The target is a lactate/malate dehydrogenase N-terminal domain-containing protein from rosids.

Target sequence: MCSQEEETKSWKKLINIAVSGAAGMISNHLLFKLAAGEVFGPDQPIALKLLGSERSFQALEGVAMELEDSLFPLLREVSIGIDPYDVFQDVEWALLIGAKP

Starting antibody Fv, with heavy and light chains each numbered sequentially: VH: EVQLVESGGDLVKPGGSLKLSCAASGFTDDYYWMSWVRQTPDKRLEWVATISLRSTYIYYPDTVKGRFTISRDNAKNTLYLQMSSLKSEDTAMYYCTRLEELGGGALLVMDYWGQGTSVTVSS VL: NIMMTQSPSSLAVSAGEKVTMNCKSSQSVLESKIGINALAWYQQKPGQSPKLLIYWASTRYSGVPDRFTGSGSGTDFTLTISSVQTEDLAVYYCHQDFSATSSTFGGGTKLEIK

Computed backbone of the complex, before any changes:
Amino acid sequence: MCSQEEETKSWKKLINIAVSGAAGMISNHLLFKLAAGEVFGPDQPIALKLLGSERSFQALEGVAMELEDSLFPLLREVSIGIDPYDVFQDVEWALLIGAKP
Amino acid sequence: EVQLVESGGDLVKPGGSLKLSCAASGFTDDYYWMSWVRQTPDKRLEWVATISLRSTYIYYPDTVKGRFTISRDNAKNTLYLQMSSLKSEDTAMYYCTRLEELGGGALLVMDYWGQGTSVTVSS
Amino acid sequence: NIMMTQSPSSLAVSAGEKVTMNCKSSQSVLESKIGINALAWYQQKPGQSPKLLIYWASTRYSGVPDRFTGSGSGTDFTLTISSVQTEDLAVYYCHQDFSATSSTFGGGTKLEIK
């Protein structure tokens, strides 16, 4: 009996990653690379927190649904953050995309 | 061009109330986080209140919490500060400020300030 | 609450001279996860409202001349004007916005031109 327990024994501890600017077209490519294990490794489960603003919330919802529909085995959770004072709570990594001068 | 114009400043007695307004223009189809910042007669700057684009997040320092209420009417592009239980230390020039979301929403910065409206609390 | 201390409180220099002013916070304003300091500098000319000069400790706001340089990290920050112009007569404020309930300004440094 091949079970999920055998699969999870080979997985590293889950890490939480915040990604700012997640509603942009350039960030979509990075998000899919992260979910596919191309950044932190093929045995590193991740949770993504998509950072944006109240104005980008609907676009972020669309990105989250696209990621979830792709069924990446490493991607365990997708959530959305829109309060800049809370965005870095409970994450191990943060990546800034399209930071403006 | 972005413009912020405050109004409603006045001379009031201690314990009194006052409502300030800030008319915003030049925000082409966008809403922004907004703040009130005051400058006391000794030229010190003090943050007073912050409100998010759709009023979901509202923050105050302890010095005014419970006495001041920030609000906005996005249909009129107007920011408000309702002040009550006014004290002499509330005497200041009150500025409204626009906060730009930088780093993809990770940081807020006061990129535009109005000209200010003067509030004097004196018996 | 994070206290911000600026020094000196005032200084006077001749046009063309280099000016350095300091800002110190009572706690770190560095968001270590992304390496960004929640620290800005504002210029207030006589009779005017403040204007943004520098954000993230060292990034010049749009339209700010190259002679203005911000530096530092964590708790100690510096604003430098490499060759002061007569229009730089102002009070300069540092500002931190690290947490939602603590947004504080330094006491200001008044720059005068001899």
């Amino acid at each position: 009996m091949c079970s999920q327990e055998e699969e999870t024994k080979s997985w590293k501890k889950l890490i939480n990653i915040a990604v700012s600017g997640a509603a942009g077209m350039i960030s979509n490519h990075l998000l899919f690379k992260l979910a596919a294990g191309e950044v932190f490794g093929p045995d590193q489960p991740i949770a993504l927190k998509l950072l944006g603003s109240e104005r980008s919330f609907q676009a972020l919802e669309g990105v989250a649904m696209e990621l979830e529909d792709s069924l990446f085995p490493l991607l365990r959770e997708v959530s959305i953050g829109i309060d800049p004072y809370d965005v870095f709570q409970d994450v191990e990594w943060a990546l800034l995309i399209g930071a403006k001068p | 061009e972005v413009q912020l114009v405050e109004s409603g400043g006045d001379l009031v007695k201690p314990g009194g109330s006052l409502k300030l307004s800030c008319a915003a223009s030049g925000f082409t189809d966008d809403y922004y986080w907004m703040s009130w910042v005051r400058q006391t007669p000794d030229k010190r700057l003090e943050w007073v209140a912050t409100i998010s684009l759709r009023s979901t997040y509202i923050y105050y320092p302890d010095t005014v919490k419970g006495r001041f209420t920030i609000s906005r009417d996005n249909a009129k592009n107007t920011l408000y500060l309702q002040m009550s239980s006014l004290k002499s230390e509330d005497t200041a020039m009150y500025y409204c400020t626009r906060l730009e979301e930088l780093g993809g929403g990770a940081l807020l910065v006061m990129d535009y300030w109005g000209q200010g409206t003067s509030v004097t609390v004196s018996s | 609450n994070i206290m911000m201390t600026q020094s000196p409180s005032s200084l006077a220099v001749s046009a063309g001279e280099k000016v350095t002013m300091n800002c110190k916070s009572s706690q770190s304003v560095l968001e270590s996860k992304i390496g960004i300091n929640a620290l800005a500098w504002y210029q207030q000319k006589p009779g005017q409202s403040p204007k943004l000069l520098i954000y993230w400790a060292s990034t010049r706001y749009s339209g700010v001349p190259d002679r203005f340089t911000g530096s530092g990290s964590g708790t100690d920050f510096t604003l430098t004007i490499s060759s002061v112009q007569t229009e730089d007569l102002a009070v300069y404020y540092c500002h931190q916005d690290f947490s939602a309930t603590s947004s504080t300004f330094g006491g200001g440094t008044k720059l005068e031109i001899k």

Every structure and binding outcome here comes from computation rather than experiment.

Problem: How do G to A at heavy position 104 and K to L at light position 33 affect the bound state?

Solution: It is predicted to be destabilised, and the variant has no reliable pose. Heavy G104 makes a backbone hydrogen bond with target G21, while light K33 hydrogen-bonds to the backbones of target F88 and V91. Leucine's side chain cannot donate such bonds, and alanine may restrict the loop. Either could be responsible.

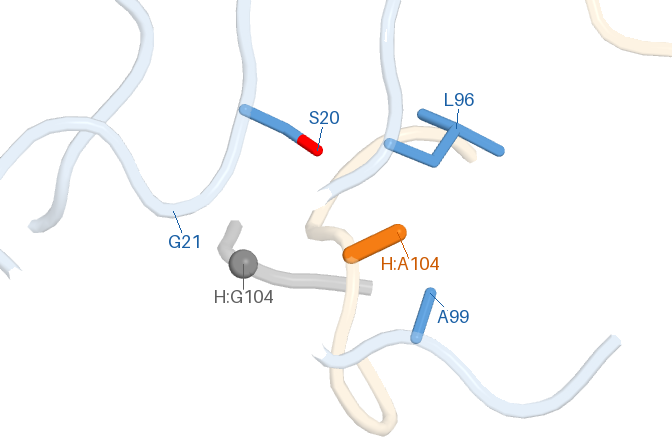
G to A at heavy position 104 near target S20, G21, L96 and A99, with the old side chain gray, the new one orange and target residues blue. Only one of the repeated predictions is pictured each time, with dashes for its possible hydrogen bonds; the text counts only contacts that most of the models share.

Problem: Do W to Y at heavy position 33 and Y to I at heavy position 57 make a better binder than the working design?

Solution: No, the two are predicted to be on par, and neither swap is kept. Heavy W33 rests against target P84 and Y85, whereas tyrosine only grazes I82 and P84. Heavy I57 preserves the packing on target I82 and D83. New contacts, including a salt bridge from heavy E100 to target K100, may offset the smaller ring.

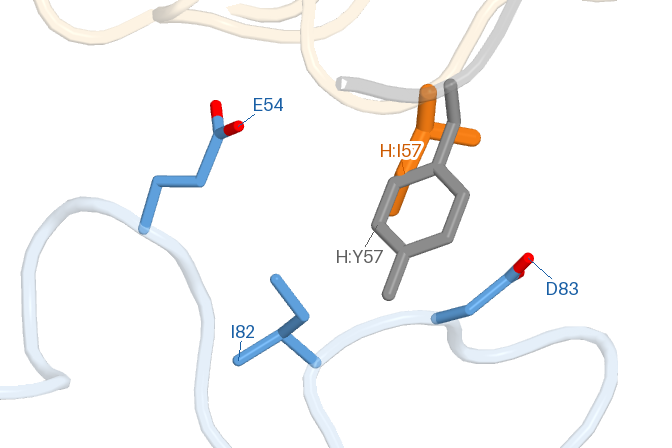
Y to I at heavy position 57, with target E54, I82 and D83.

Problem: True or false: Y to F at heavy position 31 with E to Y at light position 31 would boost affinity.

Solution: False; predicted affinity goes down, and the placement becomes uncertain. Heavy Y31 bonds to target R55 through its backbone, which phenylalanine could also do. Light E31 lies against target F88, where a bulkier ring might fit poorly, but the pair leaves the cause open.

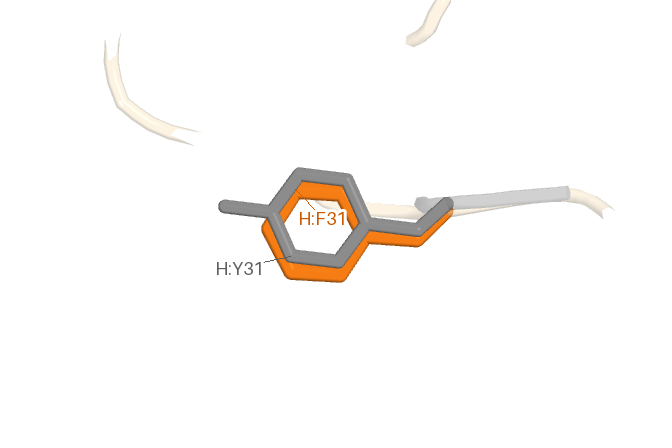
Y to F at heavy position 31, with no target residue close enough to draw.

Problem: Suppose we introduce L to N at heavy position 53 and R to K at heavy position 54. What happens to binding?

Solution: Predicted binding decreases, with no dependable pose. Both original residues make backbone hydrogen bonds to target E54 and pack against it, and heavy L53 also touches target R55. Lysine keeps the charge, but both replacements may offer less packing surface.

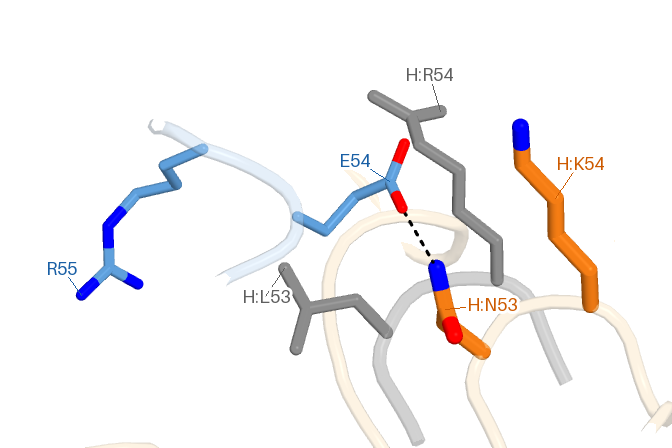
L to N at heavy position 53 and R to K at heavy position 54, with target E54 and R55.

Problem: What is the impact of W to V at light position 56 on the bound state?

Solution: The modelled bound state is destabilised and cannot be placed with confidence. Light W56 only brushes target K100, too little to explain this. Its large ring may support neighbouring binder loops in a way valine cannot.

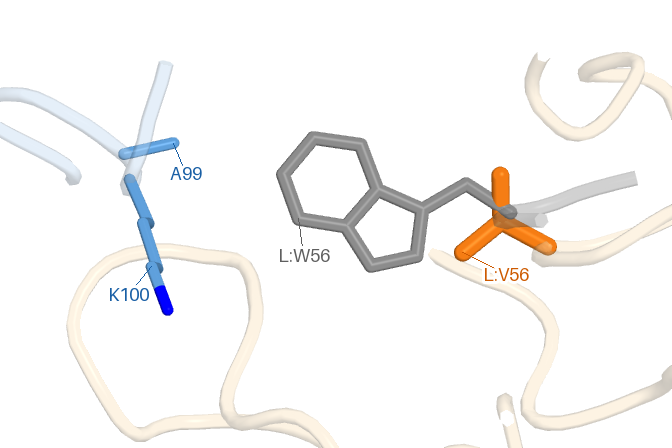
W to V at light position 56, with target A99 and K100.

Problem: Is the variant with W to L at heavy position 33 and D to F at light position 97 the better binder?

Solution: No, it is predicted to be poorer, and its pose is unresolved. Heavy W33 covers target P84 and Y85, and light D97 hydrogen-bonds to that same Y85. Leucine offers less surface and phenylalanine has no polar group, so both swaps plausibly disturb one patch.

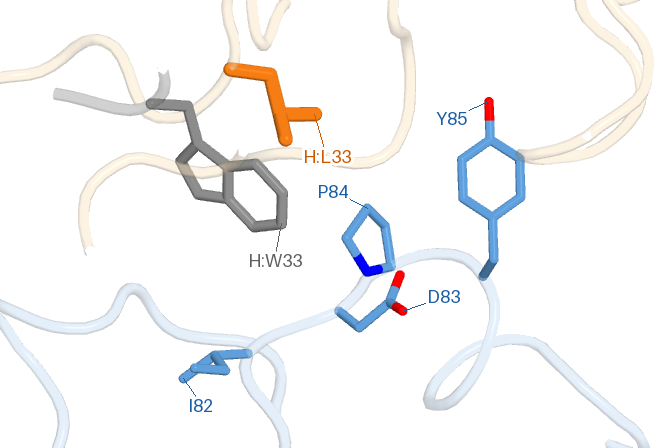
W to L at heavy position 33, with target I82, D83, P84 and Y85.

Problem: True or false: L to I at heavy position 108 with D to N at light position 97 would raise affinity.

Solution: False; computed affinity falls, and no trustworthy pose emerges. Heavy L108 sits against target P84 and Y85, with light D97 bonded to Y85. Moving a branch and removing a charge are modest changes, which suggests that this patch is particular about shape, charge or both.

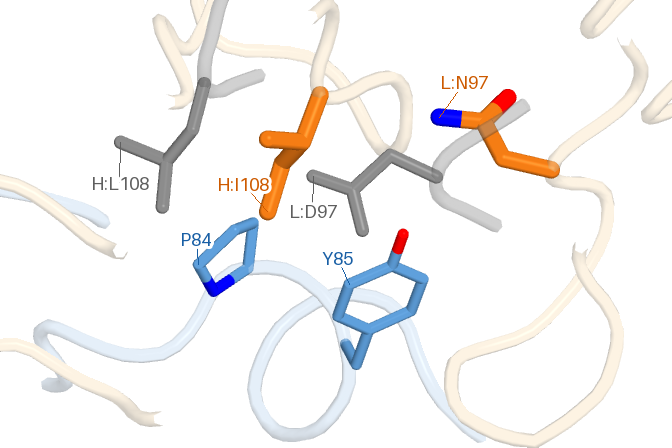
L to I at heavy position 108 and D to N at light position 97, with target P84 and Y85.

Problem: What happens to binding with E to R at heavy position 101?

Solution: It is expected to decrease, and the variant finds no convincing pose. Heavy E101 forms a salt bridge with target R55. Arginine would put two positive charges together, a likely explanation since this swap is made alone.

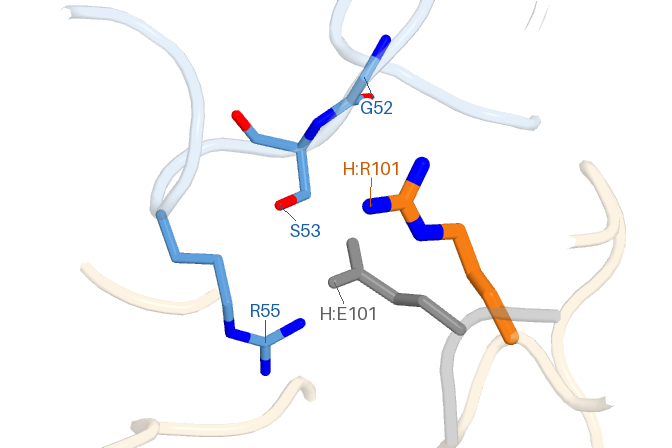
E to R at heavy position 101, overlaid on the working design's pose, with target G52, S53 and R55.

Problem: How do R to Y at heavy position 54 and L to I at heavy position 102 affect the bound state?

Solution: It is predicted to be stabilised, and this variant becomes the working design. Heavy Y54 keeps arginine's contacts with target E54 and also packs against target R55, which a neutral ring may suit better than a positive side chain. Heavy E101 now leans on target S53. Heavy position 102 has no steady contact before or after, though it could contribute indirectly.

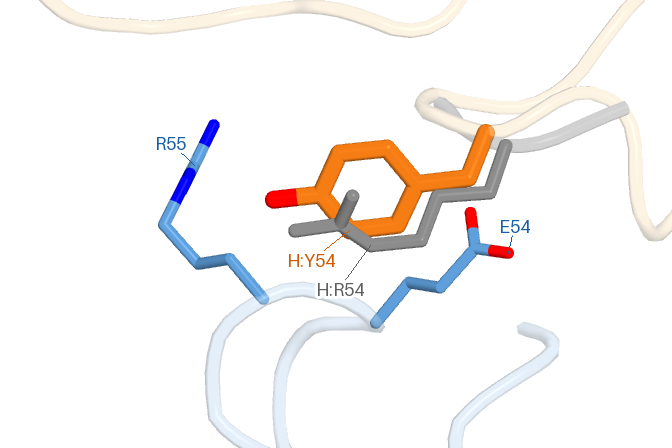
R to Y at heavy position 54, with target E54 and R55.

Problem: Do D to N at heavy position 30 and E to D at heavy position 101 give a better binder?

Solution: No, the prediction is a poorer one. Heavy N30 gains a hydrogen bond to target R55, which aspartate only skimmed. Heavy D101, however, loses glutamate's salt bridge to R55 and its hydrogen bond and packing with target S53. Aspartate has the same charge but is one carbon shorter, so reach probably matters.

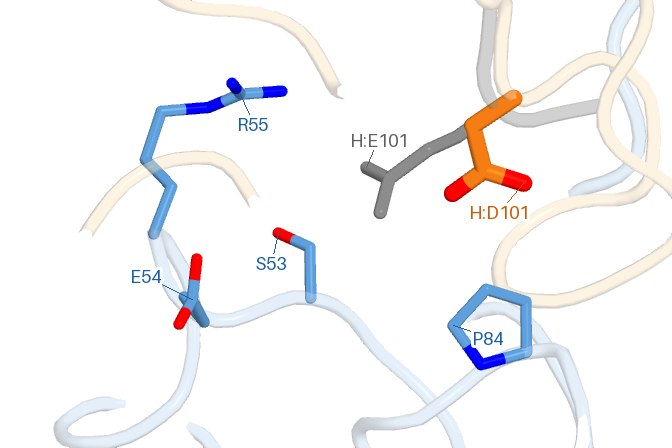
E to D at heavy position 101, with target S53, E54, R55 and P84.

Problem: True or false: Y to W at heavy position 59 with E to R at heavy position 101 would boost affinity.

Solution: False; predicted affinity drops sharply, leaving no credible pose. The charge reversal beside target R55 was already unfavourable alone. Tryptophan may add to the cost, since heavy Y59 hydrogen-bonds to target D83 and packs on Y85, and the larger ring lacks its hydroxyl.

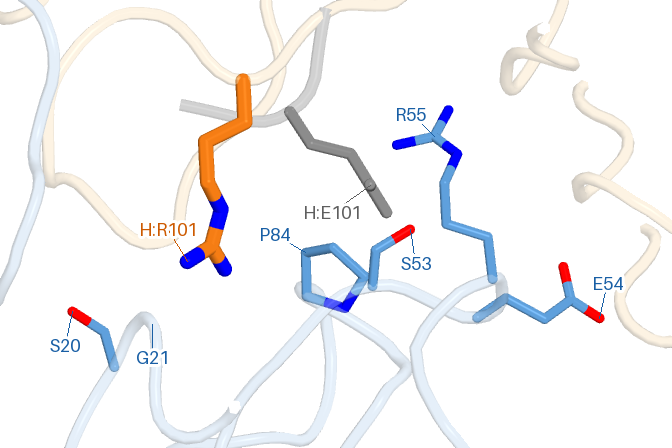
E to R at heavy position 101, overlaid on the working design's pose, with target S20, G21, S53, E54, R55 and P84.

Problem: Suppose we make Y to L at heavy position 54 and E to Q at light position 31. What happens to binding?

Solution: Modelled binding decreases. Heavy L54 still contacts target E54 but no longer packs against R55, and heavy E101 loses its hydrogen bond to target S53. Light Q31 rests on target F88 as glutamate did. The contacts point to the missing ring, although the light swap is not ruled out.

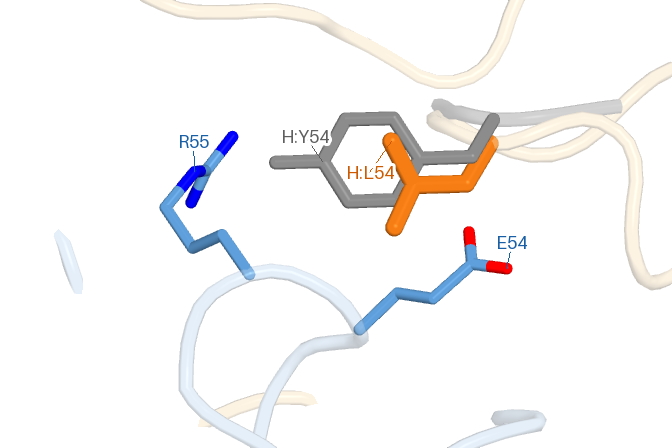
Y to L at heavy position 54, with target E54 and R55.

Problem: What do E to M at heavy position 101 and G to R at heavy position 105 do to the bound state?

Solution: It is predicted to be greatly destabilised, with no settled pose. Methionine has length but cannot replace glutamate's polar bonds to target S53 and R55. Heavy G105 lies just within reach of target P84 and V87, where arginine may be too bulky.

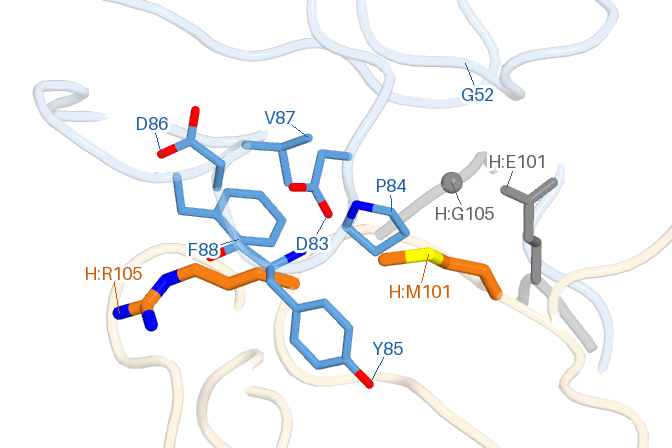
G to R at heavy position 105 and E to M at heavy position 101, overlaid on the working design's pose, with target G52 and D83 through F88.

Problem: Is the variant with Y to D at heavy position 31 and G to F at heavy position 103 the better binder?

Solution: Yes, it is predicted to be, and both swaps are carried forward. Heavy D31 replaces a backbone hydrogen bond to target R55 with a salt bridge. Heavy F103 trades glycine's backbone bond to target S20 for packing on L96 and G98. Charge pairing and nonpolar burial could each help.

The surroundings adjust too. Heavy D30 and T56 gain backbone bonds to target R55 and E54, respectively, and heavy G104 switches its backbone partner from target G21 to S53. Heavy A106 leaves target F88, and light I34 leaves target A94.

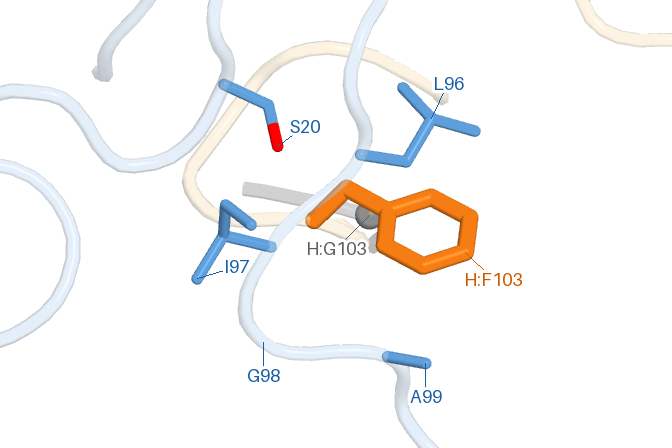
G to F at heavy position 103, with target S20, L96, I97, G98 and A99.

Problem: True or false: T to N at heavy position 56 with D to E at light position 97 would raise affinity.

Solution: False; computed affinity falls steeply, and the pose is in doubt. Heavy T56 bonds to target E54 through both backbone and side chain, while light D97 bonds to target Y85. Both replacements remain polar but are longer, perhaps putting their bonding atoms out of position.

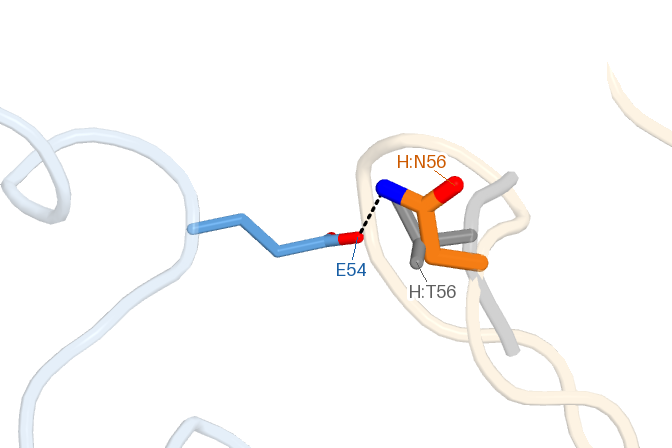
T to N at heavy position 56, with target E54.

Problem: What happens to binding with A to L at light position 38?

Solution: Predicted binding increases, and the swap joins the working design. Neither residue touches the target steadily, so direct contacts do not explain the gain. Leucine may fill space within the antibody and steady its loops.

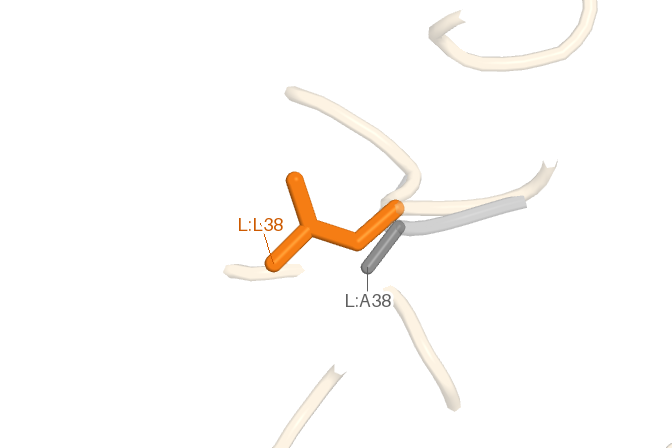
A to L at light position 38, with no target residue close enough to draw.

This last variant is the best overall, with a confidently modelled interface and far better predicted binding than the start. It carries heavy D31, Y54, I102 and F103, and light L38.

Final sequence: VH: EVQLVESGGDLVKPGGSLKLSCAASGFTDDDYWMSWVRQTPDKRLEWVATISLYSTYIYYPDTVKGRFTISRDNAKNTLYLQMSSLKSEDTAMYYCTRLEEIFGGALLVMDYWGQGTSVTVSS VL: NIMMTQSPSSLAVSAGEKVTMNCKSSQSVLESKIGINLLAWYQQKPGQSPKLLIYWASTRYSGVPDRFTGSGSGTDFTLTISSVQTEDLAVYYCHQDFSATSSTFGGGTKLEIK

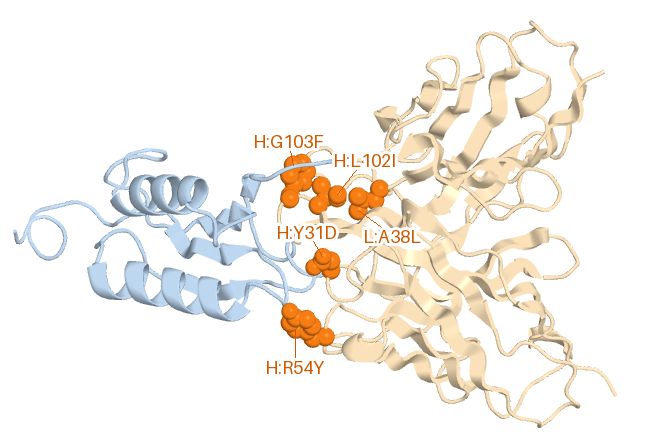
The final complex, with the target pale blue, the binder pale orange and side chains that differ from the start as orange spheres.

Around target E54 and R55, the predictions favor an acid at heavy 31, an aromatic ring at heavy 54, and hydrogen bonds from heavy S52, T56 and the nearby backbone. Every variant replacing heavy E101 fares worse, although that residue is not among the final model's steady contacts.

Around target D83, P84 and Y85, they favor keeping heavy W33 and L108 for packing, with heavy Y59 and light D97 for hydrogen bonds. Heavy 57 appears to accept either tyrosine or isoleucine. Light E31, K33 and I34 cover target F88, with the lysine bonding to exposed backbone.

From target L96 to P101, they favor nonpolar and aromatic side chains. In the final model, heavy F103 meets L96, G98 and K100, heavy I102 reaches K100 and P101, and light Y55 and W56 meet P101 and K100, respectively. Behind the interface, leucine is preferred to alanine at light 38.

The predictions argue against positive charge facing target R55, shrinking light W56, and assuming that similar residues are interchangeable at heavy 56, 101 and 108 or light 97. Most swaps come in pairs, so the evidence for individual positions is firmest at heavy 101, light 38 and light 56.